Tuning a nanobody against a DUF192 protein

The target is a DUF192 domain-containing protein from an Acidobacteriota bacterium: MELPPPSAFAPPPLYAINQTRQVFLATDVRKADGFFRRLCGLLATPAREFGFGHGLWIQPSRGVHMLGMRYPIDAVYVDEHNRVVHIEPQLQPWRLGAICKAAVSVLELPAGAVAATETQVGDEICFWCAAG

The starting nanobody, numbered sequentially along its chain, is: QVQLVETGGGLVQAGGSLRLSCAASGSTSSILGVGWFRQAPGKEREFVATINWSGSGTYYADSVKGRFTISRDNGKNMVYLQMHSLKPEDTAIYYCAAAVKLKGGGTEGEIYWGQGTQVTVSS

Here is the predicted structure of the unmutated complex.
Amino acid sequence: MELPPPSAFAPPPLYAINQTRQVFLATDVRKADGFFRRLCGLLATPAREFGFGHGLWIQPSRGVHMLGMRYPIDAVYVDEHNRVVHIEPQLQPWRLGAICKAAVSVLELPAGAVAATETQVGDEICFWCAAG
Amino acid sequence: QVQLVETGGGLVQAGGSLRLSCAASGSTSSILGVGWFRQAPGKEREFVATINWSGSGTYYADSVKGRFTISRDNGKNMVYLQMHSLKPEDTAIYYCAAAVKLKGGGTEGEIYWGQGTQVTVSS
Repeated sequence: MELPPPSAFAPPPLYAINQTRQVFLATDVRKADGFFRRLCGLLATPAREFGFGHGLWIQPSRGVHMLGMRYPIDAVYVDEHNRVVHIEPQLQPWRLGAICKAAVSVLELPAGAVAATETQVGDEICFWCAAG
Repeated sequence: QVQLVETGGGLVQAGGSLRLSCAASGSTSSILGVGWFRQAPGKEREFVATINWSGSGTYYADSVKGRFTISRDNGKNMVYLQMHSLKPEDTAIYYCAAAVKLKGGGTEGEIYWGQGTQVTVSS
């Protein structure tokens, strides 16, 4: 008897790379582009499952909320040219991040990732499929 | 084209140490980032460590932080993973990977993988 195939449709992981700094930002990025996924974000994800290497890319988005969250994150706001336009390092639970008119998406990373990678406003970000 | 070759794997007792090396060749000026990954039997490939190519910053998976150290030489074509306090849970094939920008003017790129080197930690 064949098991149900939810994993048969799992997308390959996405990579987020800071091209300017030449460093991986994340190597297992989930994309949140449906209404409920954008609304929920990381609420169901325990801190131990959102360590370095993981990311949540919320698209479209001009901001981020931490309502109901139990741990901080770094939020990287990206424009339509994949350029960083705003960063919220160590965004704390129960806070709202800025609304940034220039942003078209937000990449959420484990707290400390922005500092460790030296990511700054103006840097260019690449999002690539890991199919190779 | 970029080619990556990992060396330094082997069998080691729990609590022991190993140093993995990743040699990059080919169009290495197109590399945007390099990192170490691993895949244990029956599990998905997971991130281990990466190094900031333009600076000195390093970034580690929580499961290896404090035990593993990633570094690169001044020649920029060698990346190392120094592993200490090894546990049986660290048993995996370890891969070096490079993010490489494709020539062509766009934002496209590709992840190149080495063949991997086996690390086995016995109890």

All structures and binding outcomes here come from computation, not measurement.

Is the G109Y variant predicted to bind worse than the starting design? Yes, far worse. G109, in the binder's CDR3 loop, only grazes target W128, and with tyrosine there the model finds no reliable way to dock the nanobody. So faint a contact doesn't explain the loss.

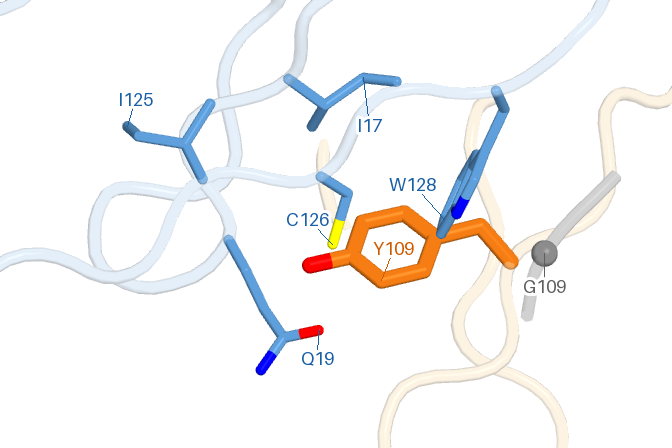
G109Y overlaid on the earlier pose, with the old residue gray, the new one orange and target I17, Q19, C126 and W128 blue. Here and below, any dashes link polar atoms that lie close in one sampled model; the text follows the consensus of the predictions, so the two can differ.

Is the predicted effect of I111M on affinity positive, negative, or null? Positive. The CDR3 isoleucine rests against target Y15, while methionine also reaches F24, perhaps because its longer, flexible chain fits both rings. Elsewhere, binder T50 picks up target V23, and binder N52 meets target R21 and hydrogen-bonds to E118. This variant becomes the incumbent, the design to build on.

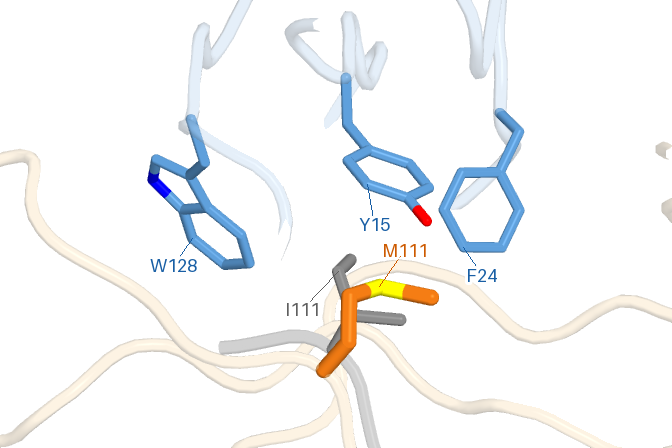
I111M beside target Y15, F24 and W128.

True or false: N52Q/S54Y/G57R/A99N is expected to outperform the incumbent. False, it falls far behind and has no dependable pose. In the incumbent, CDR2 residues N52 and G57 hydrogen-bond to target E118, and A99 in CDR3 nestles against target I17, F24 and W128. A polar asparagine may suit that greasy patch poorly, but no mutation is isolated here.

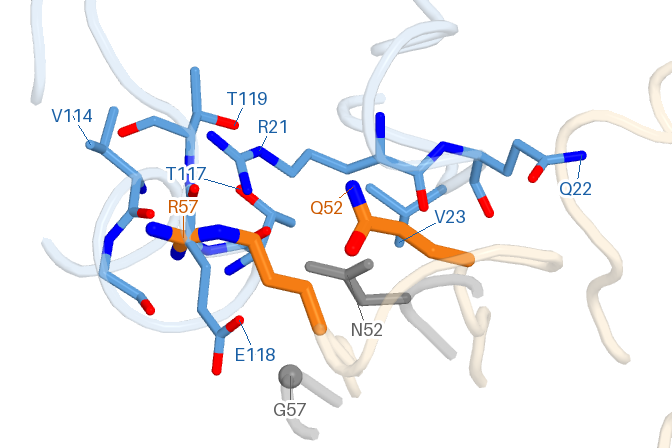
N52Q and G57R overlaid on the earlier pose, near target R21, V23, T117 and E118.

What happens to predicted affinity with V34P/S56A/G57L/A97L? It falls sharply, and the docking becomes uncertain. Binder V34 and A97 had only brushed target F24, while binder S56 had hydrogen-bonded to target E118. Losing the serine hydroxyl could matter, as could backbone strain from proline.

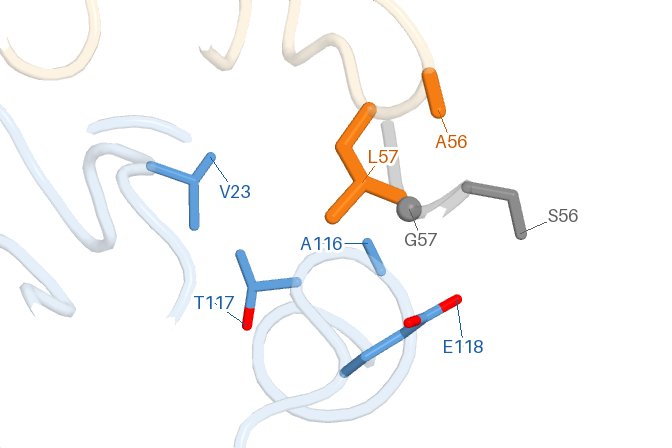
G57L and S56A near target V23, T117 and E118.

Is G109Y, now alongside M111, likely to strengthen binding? No, it is predicted to weaken it. Where glycine skimmed target W128, tyrosine lies against Y15, I17 and the stretch from C126 to C129, with hydrogen bonds to the target's backbone. However, binder Y59 loses target F24 and binder A99 loses target W128, which may outweigh the gains.

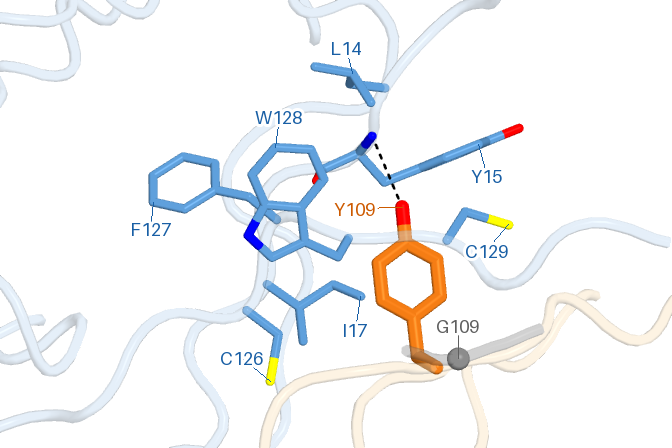
G109Y among target Y15, I17, C126 and W128.

Does the nanobody bind better in the model with G33R/W53F/S56Y/G109A? No, much worse, with no trustworthy placement. G33 in the binder's CDR1 sits close to target Q22, V23 and F24, where arginine may not fit. The serine that bonded to target E118 is also gone, so the cause stays open.

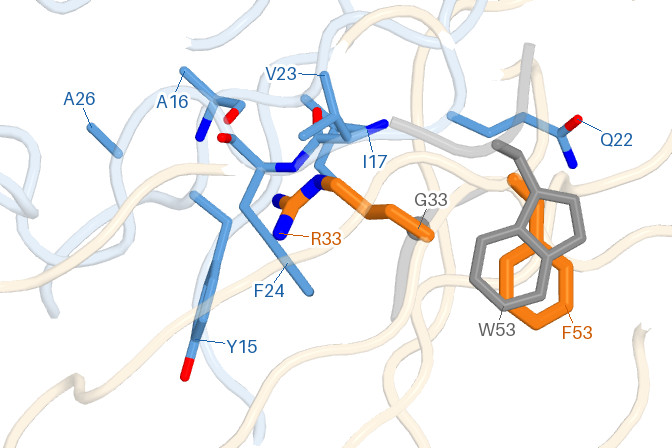
G33R and W53F overlaid on the earlier pose, near target Q22, V23 and F24.

Is the L32F variant predicted to bind worse than the incumbent? Yes, far worse. This CDR1 leucine leans on target Q19, whereas the phenylalanine variant cannot be placed with confidence. A rigid ring may be too bulky here.

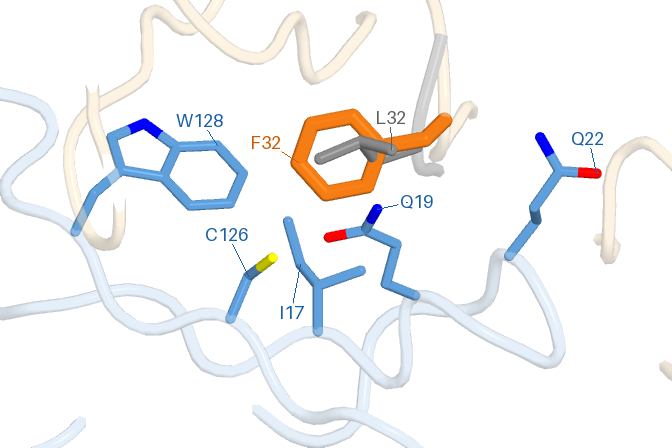
L32F near target I17, Q19, Q22 and W128.

Is the computed effect of S56Y on affinity positive, negative, or null? Strongly negative. The CDR2 serine hydrogen-bonds to target E118, and no convincing complex emerges with tyrosine. Tyrosine also has a hydroxyl, but probably holds it too far out to make the same bond.

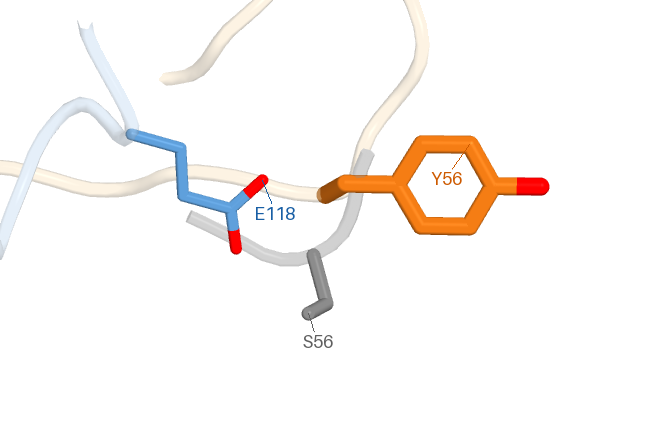
S56Y overlaid on the earlier pose, beside target E118.

True or false: T50R would beat the incumbent in predicted binding. False, it does far worse. T50 in CDR2 sits against target V23 and F24, and arginine leaves the pose unresolved. Burying a long, charged side chain against these hydrophobic residues is probably costly.

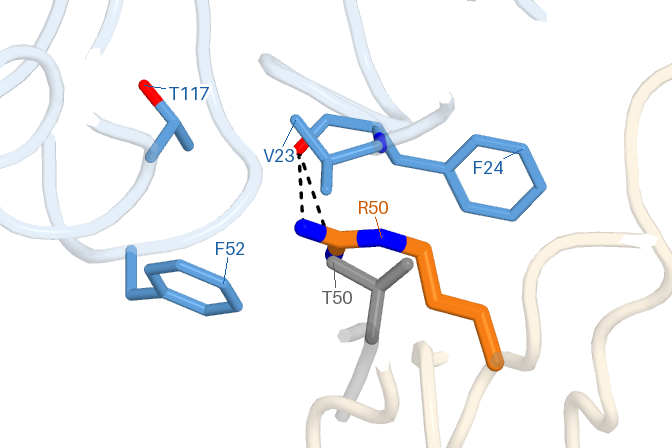
T50R near target V23, F24, F52 and T117.

What happens to modelled affinity when M111A is introduced? It drops steeply, and no reliable pose remains. Alanine's methyl group presumably cannot span target Y15 and F24 as methionine does, which fits the earlier gain at this position.

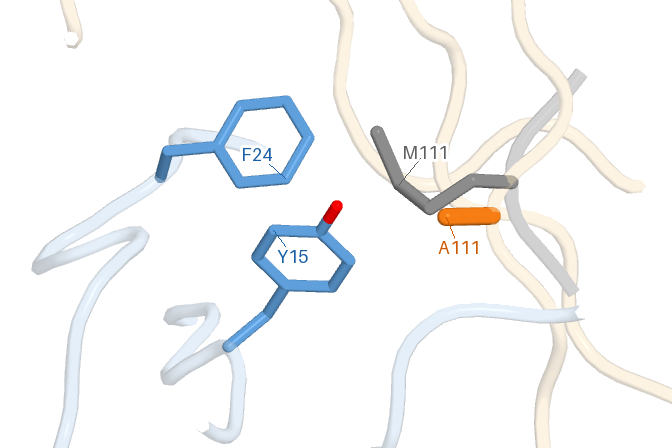
M111A beside target Y15 and F24.

Is L32Q/G57I/Y59L/G109Y likely to strengthen binding? Yes, the prediction improves, and this becomes the incumbent. Binder I57 trades glycine's backbone hydrogen bond for packing against target R21, V23, T117 and E118. Binder Y109 settles against target I17, C126 and W128, and both touches and hydrogen-bonds to Q19, a good use of a ring with a polar tip.

Other contacts shrink. Binder L59 keeps only target F52 from tyrosine's broad footprint, binder Q32 makes just glancing contact, and binder I31 loses its backbone bond to target Q22. No single mutation can take the credit, and since G109Y lost on its own, its value seems to depend on its company.

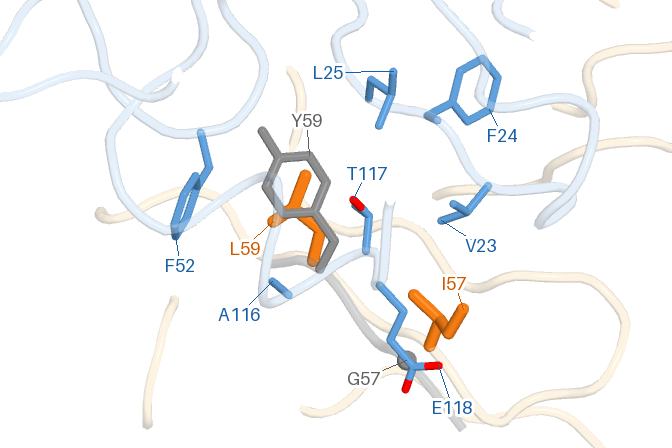
Y59L and G57I near target V23, F52, T117 and E118.

Is the nanobody expected to bind better with V34M/T50V/L59Y/E110Y? No, much worse, and its placement is unclear. Binder T50 had packed against target F24 and binder L59 against target F52, while the other two positions made only light contact. Tyrosine at 59 worked in earlier designs, and the contacts don't single out a culprit.

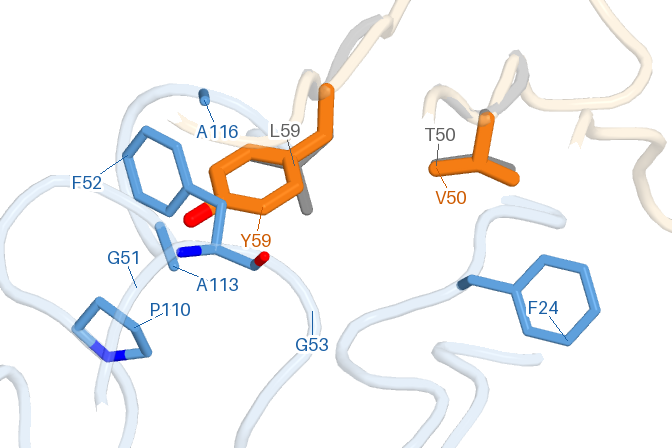
L59Y and T50V overlaid on the earlier pose, near target F24, F52 and G53.

Is the A99T variant a worse predicted binder than the incumbent? Yes, by a wide margin. The CDR3 alanine tucks against target F24 and W128, while threonine yields no credible pose. The space by those rings seems to favor something small and nonpolar, consistent with the step that included A99N.

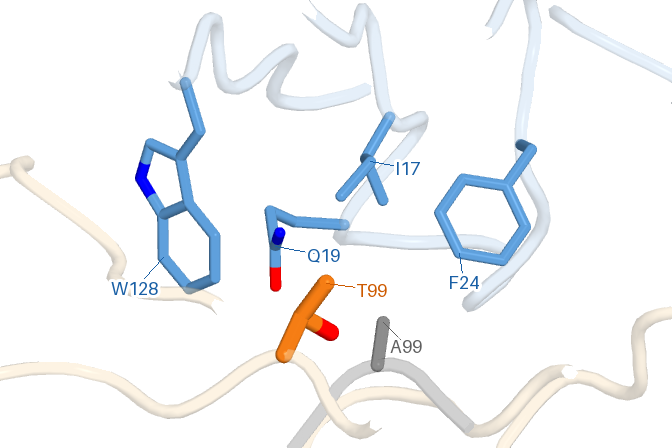
A99T among target I17, Q19, F24 and W128.

Is the modelled effect of I57Y on affinity positive, negative, or null? Heavily negative. The binder's isoleucine fits against target R21, V23, T117 and E118, but with tyrosine the docking is uncertain. A long, flat ring may be the wrong shape for that niche.

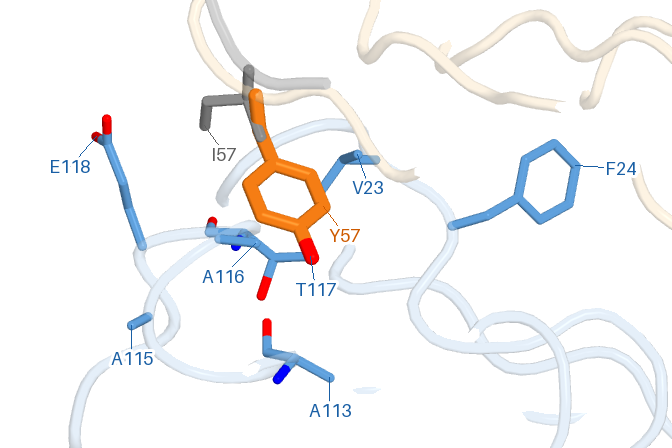
I57Y overlaid on the earlier pose, near target V23, T117 and E118.

True or false: W53V is predicted to outperform the incumbent. True, and it is carried forward. The CDR2 tryptophan hardly reaches target Q22, whereas valine packs against it and forms a backbone-to-backbone hydrogen bond. The smaller, strand-friendly residue may help the two main chains line up.

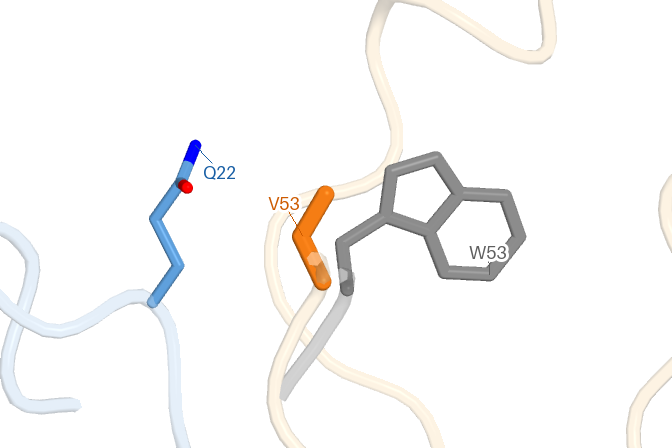
W53V beside target Q22.

What happens to computed affinity with M111V? It plunges, leaving no dependable pose. The binder's methionine now touches target Y15, F24 and W128. Valine is hydrophobic too, so the likely problem is reach, as with alanine.

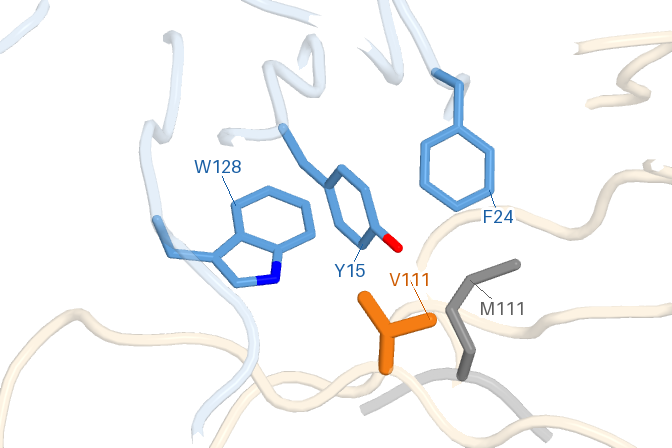
M111V beside target Y15, F24 and W128.

Is G35I/N52F/V53N/K101N likely to strengthen binding? No, it is predicted to weaken it greatly, with no clear docking. Binder N52 and V53 had lain against target V23 and Q22, while binder G35 and K101 had skirted target F24 and Q19. Added bulk at 35 and 52 may crowd the target strand, though this step cannot separate the causes.

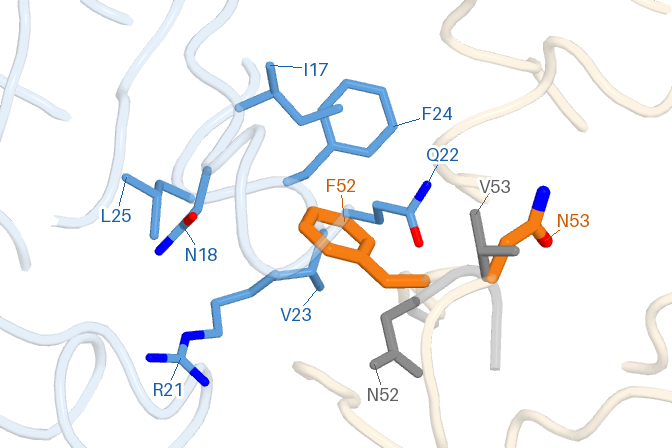
N52F and V53N overlaid on the earlier pose, near target Q22, V23 and F24.

The best design overall carries L32Q/W53V/G57I/Y59L/G109Y/I111M. It is predicted to bind far better than the start, with a confidently modelled interface: QVQLVETGGGLVQAGGSLRLSCAASGSTSSIQGVGWFRQAPGKEREFVATINVSGSITLYADSVKGRFTISRDNGKNMVYLQMHSLKPEDTAIYYCAAAVKLKGGGTEYEMYWGQGTQVTVSS

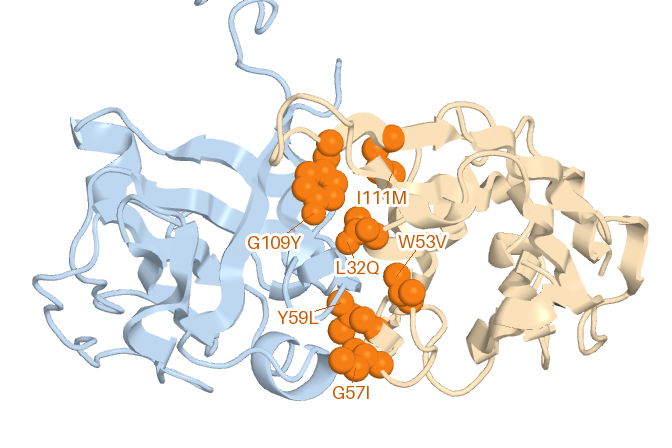
The final complex, with the target pale blue, the binder pale orange and side chains that differ from the start as orange spheres.

The predictions favor a binder that covers the target's aromatic patch of Y15, F24 and W128 using CDR3, with a long, flexible methionine at 111 and a small alanine at 99. Along the target strand from Q22 to F24, they favor compact CDR2 residues: T50, N52 and a valine at 53 that pairs backbones with target Q22. The binder's framework adds F37 against target T27, and F47 and K65 against target F52.

The other mutations are supported only as a set: glutamine at 32, which ends up hydrogen-bonded to target Q22, isoleucine at 57 against target V23, T117 and E118, leucine at 59 against target F52, and tyrosine at 109 by target Q19 and W128. On the binder, the predictions argue against aromatic rings at 32, 56 or 57, arginine at 50, a larger polar residue at 99 and a shorter side chain at 111.